The target was a Spo0E like sporulation regulatory protein, or possibly one domain of it.

Target sequence: MSSLSIVNKTQEIYPSSLEKIEKKRKQLFHTAKTYGIYAPETLRCSRELDLLIVEFQEKCLSVQIDS

The binder was an antibody Fv, with a heavy chain (HC) and a light chain (LC) numbered sequentially along each chain.

Starting design: VH: QVQLVQSGAEVKKPGSSVKVSCKASGGLFSYFYVGWVRQAPGQGLEWVGSVLPLLGTTNYARKFQGRVTITADKSSNIAYMELTSLRFEDTAVYYCARVYLLRDSADLDVKYYVIAVWGQGTTVTVSS VL: QSALTQPPSASGSPGQSVTISCTGTYNNIGRYNAVSWYQQHAGKVPKLMIFEVSKRLSGVPDRFSGSKSGNTASLTVSGLQAEDEADYYCSSYDDENEPVVFGGGTKLTVL

The target's site was mostly helical: Leu18, Ile21, Glu22 and Arg25 formed one part, and a stretch from Leu49 to Gln64 the other, followed by Ile65 and Asp66 in a loop. All structures and outcomes here were computed, and none was measured in an experiment. Each variant was built on and compared with the incumbent, the best design up to that point.

## Variant 1: HC Y31K and F32L

With HC Y31K and F32L in CDR-H1, the design was expected to be a much weaker binder. Tyr31 had lain against target Leu18, Ile21, Glu22 and Phe56, hydrogen bonding to Glu22 and, through the backbone, to Gln57. Phe32 had covered target Phe56, Gln57 and Cys60. The variant could not be placed reliably, perhaps because this largely hydrophobic patch needed aromatic rings. The starting design remained the incumbent.

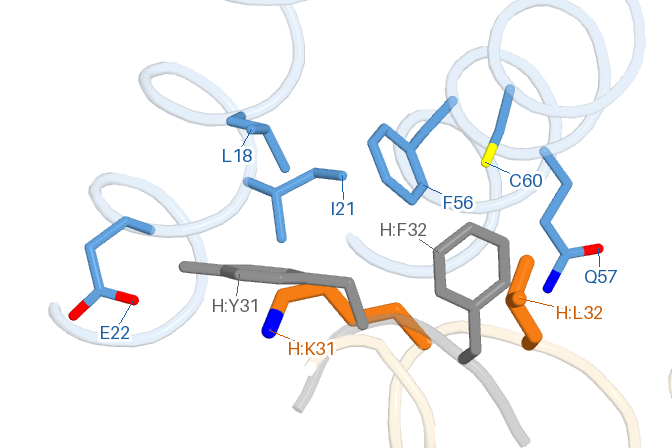
HC Y31K and F32L near target Leu18, Ile21, Glu22, Phe56, Gln57 and Cys60, with old side chains gray, new ones orange and target residues blue. The close-ups each come from a single predicted structure, whose polar contacts are dashed; the text counts only contacts that most of the models share.

## Variant 2: LC E98D

LC E98D was expected to bind about as well as the incumbent. Neither acid made lasting contact with the target from this CDR-L3 position, so the shorter side chain probably mattered little. The change was not kept.

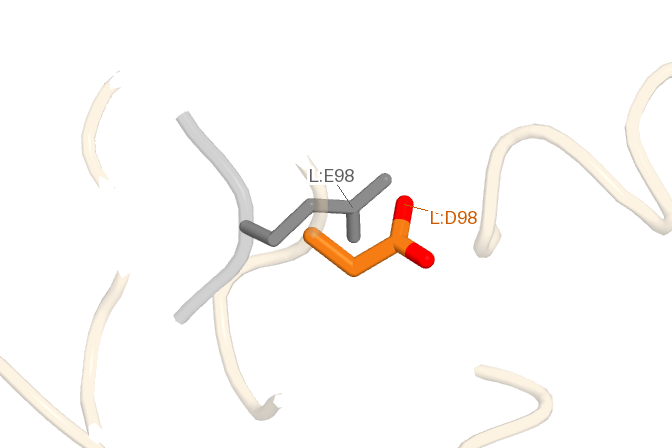
LC E98D, with the old binder overlaid on the new pose and no target residue close enough to draw.

## Variant 3: HC L28I

HC L28I was expected to give a weaker binder and was dropped. Leu28, in CDR-H1, had rested against target Tyr14, Leu18 and Phe56; with isoleucine, the binding pose was uncertain. Isoleucine is similarly hydrophobic but branches nearer the backbone, so shape may have mattered here.

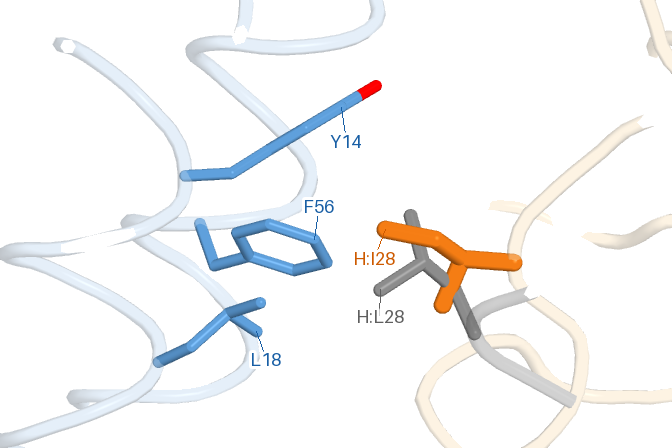
HC L28I beside target Tyr14, Leu18 and Phe56.

## Variant 4: HC Y31N

A weaker binder was also expected from HC Y31N, which was discarded. No dependable pose emerged. Asparagine can hydrogen bond, but probably could not replace the ring that spanned target Leu18, Ile21, Glu22 and Phe56. Unlike variant 1, this showed that replacing Tyr31 alone was costly.

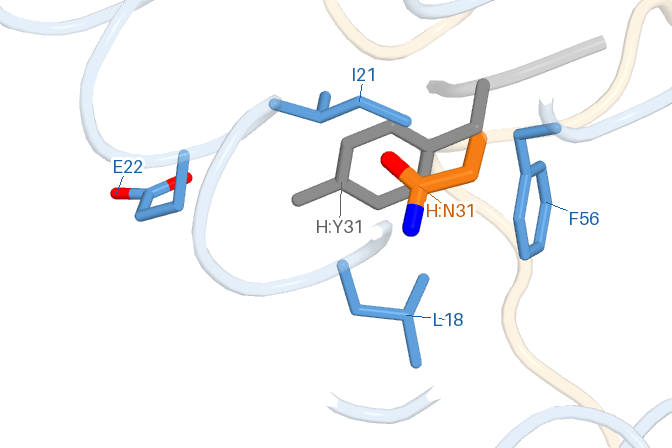
HC Y31N beside target Leu18, Ile21, Glu22 and Phe56.

## Variant 5: HC L102S

HC L102S, in CDR-H3, was expected to be neither a stronger nor a weaker binder. Leu102 had packed against target Glu58 and Leu61, whereas serine only grazed Glu58. Neighboring HC Arg103 gained contact with target Val54, which may have offset the loss. Leucine was retained.

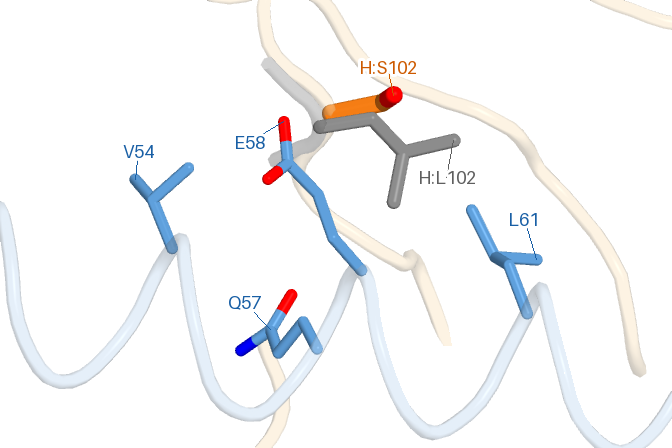
HC L102S near target Val54, Gln57, Glu58 and Leu61.

## Variant 6: HC L54E and L102H

Together, HC L54E and L102H were expected to make a weaker binder, and neither was kept. Leu54, in CDR-H2, had leaned on target Arg25, and Leu102 on Glu58 and Leu61. Glutamate might in principle pair with Arg25, but there was no trustworthy pose to show this or to assign the loss to either change.

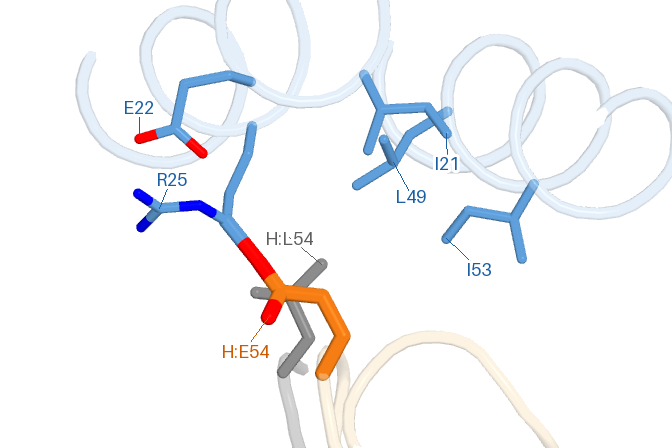
HC L54E near target Ile21, Glu22, Arg25, Leu49 and Ile53.

## Variant 7: LC S58G

LC S58G left expected binding about the same. Ser58, in CDR-L2, had brushed target Gln64, and glycine lightly touched Gln64, Ile65 and Ser67. HC Arg103 lost its salt bridge to target Glu58 without evident cost. The incumbent stayed.

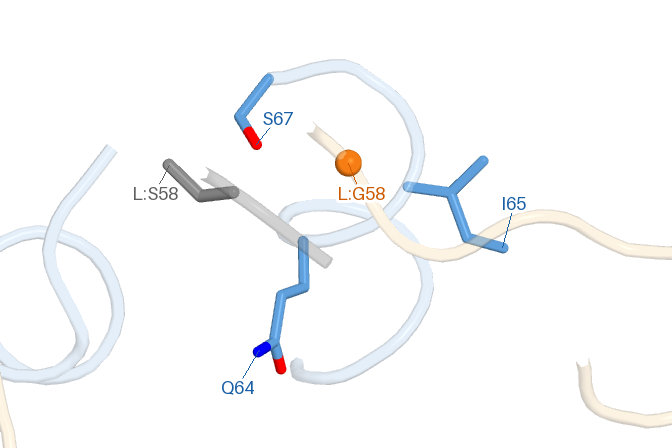
LC S58G near target Gln64, Ile65 and Ser67.

## Variant 8: HC V117N

The HC V117N variant was expected to be a stronger binder and became the incumbent. Neither valine nor asparagine held a contact with the target from this CDR-H3 position. However, HC Tyr100 gained a hydrogen bond to target Gln64, and HC Arg103 now packed against Val54. The effect was presumably indirect, perhaps through how the loop sat.

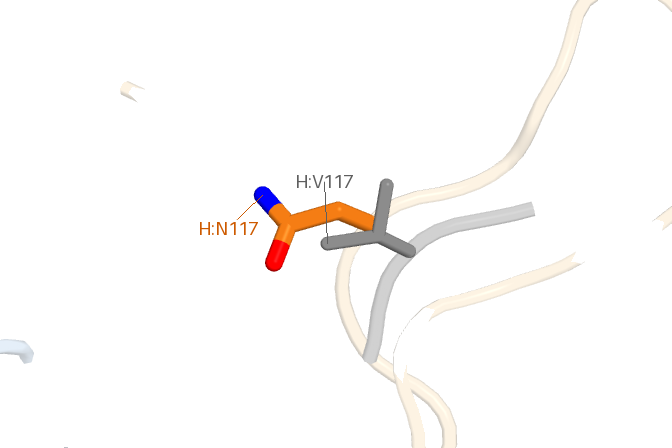
HC V117N, with no target residue close enough to draw.

## Variant 9: LC L57D and S58P

LC L57D with S58P was expected to be a far weaker binder and was set aside. Leu57 had skimmed target Gln64 and Ile65, while aspartate made no lasting contact. In this incumbent, Ser58 had packed against Gln64 and shared a backbone hydrogen bond with it; proline sat against Ile65 instead. HC Arg103 also left target Val54. Proline's rigid backbone and missing amide hydrogen could explain the lost bond, although aspartate may have contributed to the outcome.

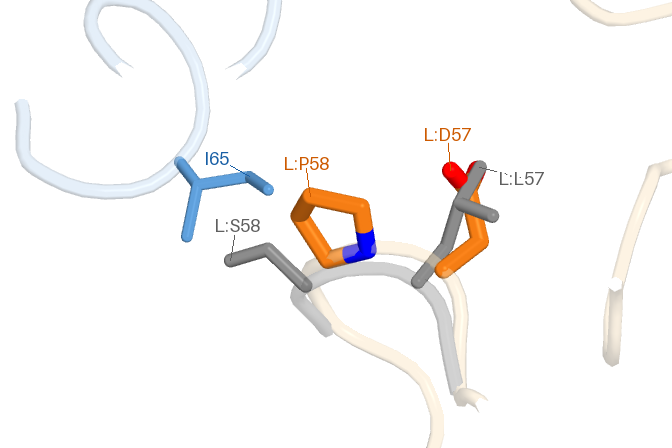
LC S58P and L57D near target Ile65, with the old binder overlaid on the new pose.

## Variant 10: HC L102M and LC L57N

Combining HC L102M and LC L57N gave a design expected to be a weaker binder, so the incumbent stood. Met102 still lay against target Glu58 and Leu61, and Asn57 still grazed Gln64 and Ile65. The losses were next door: HC Arg103 gave up its Val54 contact and Glu58 salt bridge, and LC Ser58 its backbone bond to Gln64. Either change may have unsettled its loop.

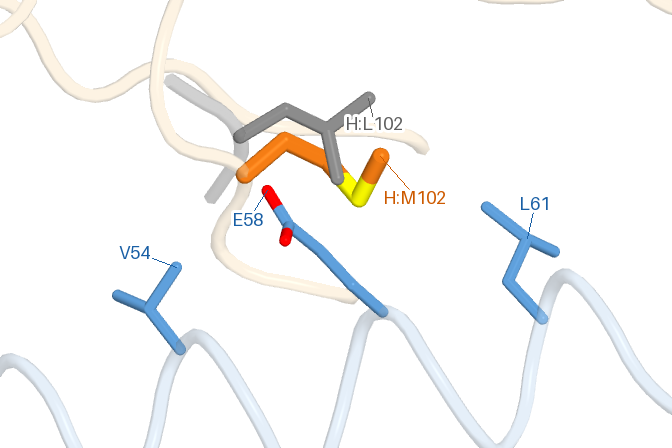
HC L102M near target Val54, Glu58 and Leu61.

## Variant 11: HC Y100F and L101R

HC Y100F and L101R were expected to yield a stronger binder, and both were carried forward. Phe100 kept tyrosine's packing on target Gln57, Cys60 and Leu61 but lost the Gln64 hydrogen bond. Arg101 traded leucine's contact with Val54 for a salt bridge to Asp50, keeping the backbone bond to Gln57. HC Lys111 likewise moved from Val54 to a salt bridge with Asp50. Positive charge around this acid was a plausible source of the gain, though neither change was tried alone.

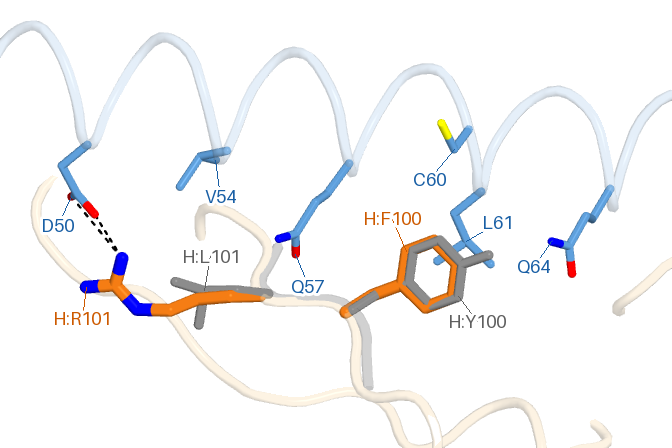
HC Y100F and L101R among target Asp50, Val54, Gln57, Cys60, Leu61 and Gln64.

## Variant 12: HC L55Q and F100K

A much weaker binder was expected from HC L55Q with F100K, and both were dropped. Gln55 hydrogen bonded to target Arg25 but lost leucine's packing against Arg25 and Leu49. Lys100 touched Leu61 and hydrogen bonded to Gln64, but no longer covered Gln57 or Cys60. The new polar bonds apparently did not repay the lost nonpolar contact.

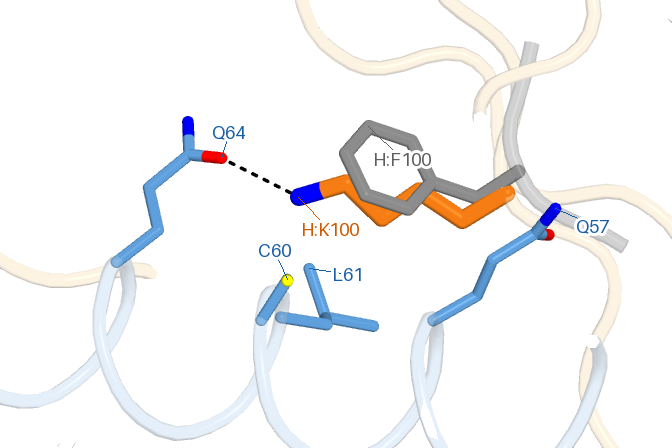
HC F100K near target Gln57, Cys60, Leu61 and Gln64.

## Variant 13: HC G26R and Y33H

With HC G26R and Y33H in CDR-H1, the design was expected to be a stronger binder and became the incumbent. Position 26 had no persistent target contact before or after. Tyr33 had packed against target Gln57, whereas histidine hydrogen bonded to it. The smaller, polar ring may have suited that glutamine, but an indirect effect of Arg26 could not be excluded.

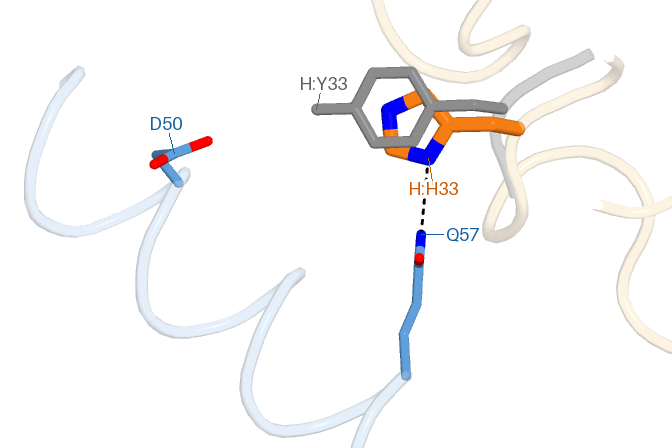
HC Y33H near target Asp50 and Gln57.

## Variant 14: HC F32D and LC R56Y

HC F32D plus LC R56Y was expected to be a much weaker binder and was not kept. Asp32 only grazed target Gln57, where phenylalanine had covered Phe56, Gln57 and Cys60. LC Arg56 had lightly touched Gln64, Ile65 and Asp66; tyrosine brushed only Ile65. HC Tyr31 also lost its packing on target Glu22, and HC Val114 its packing on Leu61. Losing the Phe32 ring seemed the likelier cause, consistent with variant 1, although neither variant isolated it.

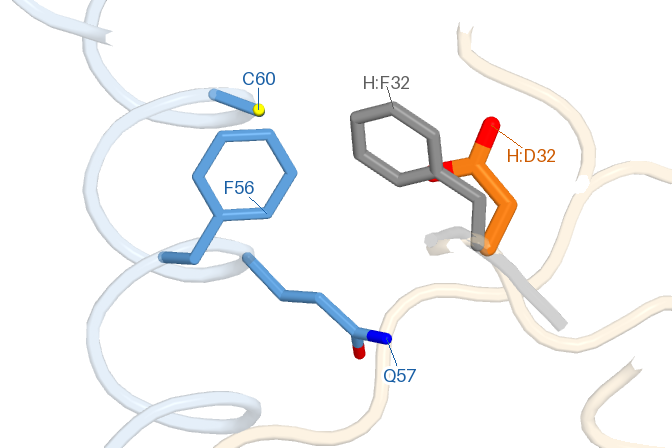
HC F32D near target Phe56, Gln57 and Cys60.

## Variant 15: HC L54P and R101K

The pairing of HC L54P and R101K was expected to produce a far weaker binder and was discarded. Lys101 preserved the salt bridge to target Asp50 and the backbone bond to Gln57, and added contact with Val54. Pro54 scarcely reached Arg25, against which leucine had packed. HC Tyr31 left Leu18, gaining contact with Ile53 and a hydrogen bond to Arg25. Proline may have distorted CDR-H2 and displaced Tyr31, but a cost from lysine remained possible.

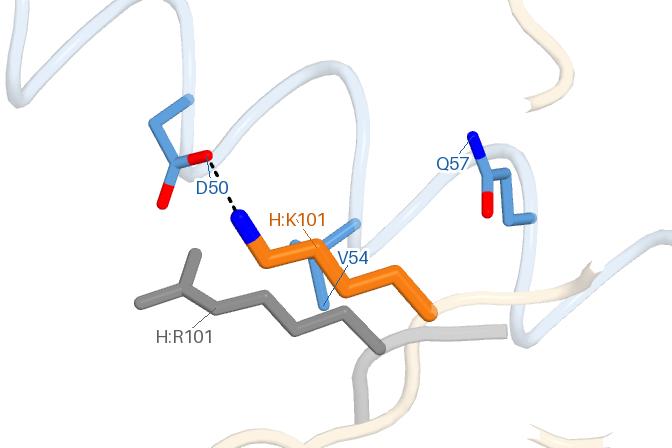
HC R101K near target Asp50, Val54 and Gln57.

## Variant 16: LC K55F

LC K55F was expected to be about as strong a binder as the incumbent, which stayed. Lysine and phenylalanine both only brushed target Ile65 from CDR-L2, probably too lightly for the ring to help.

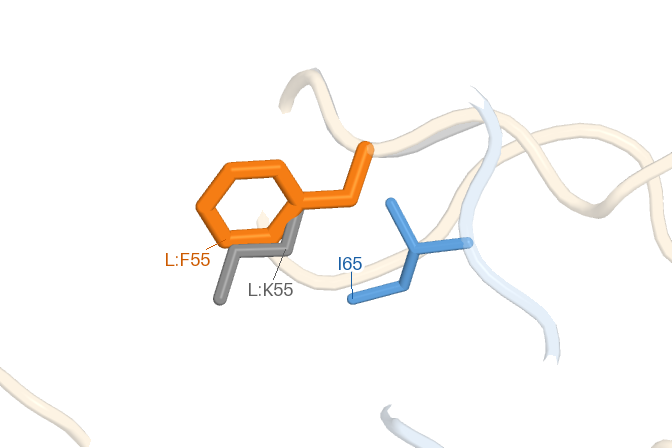
LC K55F near target Ile65.

## The final design and the target's preferences

The best design was variant 13, carrying HC G26R, Y33H, Y100F, L101R and V117N. It was expected to be a much stronger binder than the starting design, and its interface was modelled with confidence.

Final design: VH: QVQLVQSGAEVKKPGSSVKVSCKASRGLFSYFHVGWVRQAPGQGLEWVGSVLPLLGTTNYARKFQGRVTITADKSSNIAYMELTSLRFEDTAVYYCARVFRLRDSADLDVKYYVIANWGQGTTVTVSS VL: QSALTQPPSASGSPGQSVTISCTGTYNNIGRYNAVSWYQQHAGKVPKLMIFEVSKRLSGVPDRFSGSKSGNTASLTVSGLQAEDEADYYCSSYDDENEPVVFGGGTKLTVL

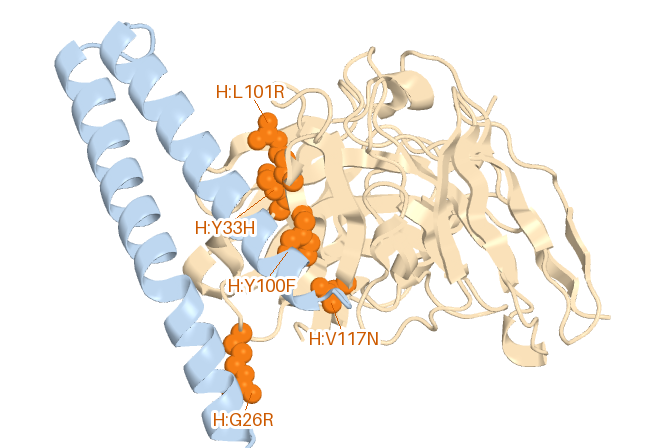
The whole final complex, with the target pale blue, the binder pale orange and side chains that differ from the start as orange spheres.

The predictions favored an interface carried mainly by the HC, with aromatic rings at its center: Tyr31 over target Leu18, Ile21, Glu22 and Phe56, Phe32 over Phe56, Gln57 and Cys60, and Phe100 over Gln57, Cys60 and Leu61. They favored keeping HC Leu28 beside target Leu18, and HC Leu54 and Leu55 against Arg25, with Leu55 also reaching Leu49.

Favored polar partners were HC Arg101 and Lys111 for target Asp50, HC His33 for Gln57, HC Arg103 for Glu58, and the LC Ser58 backbone for Gln64. HC Asn117 helped without a lasting contact of its own. HC position 102 tolerated serine, and single changes at LC positions 55, 58 and 98 made little difference.

The predictions argued against HC Ile28 and Asn31, each tried alone. On the looser evidence of paired changes, they also discouraged polar or charged replacements for the other central rings, for HC Leu54 and Leu55 or for LC Leu57, and proline at HC 54 or LC 58.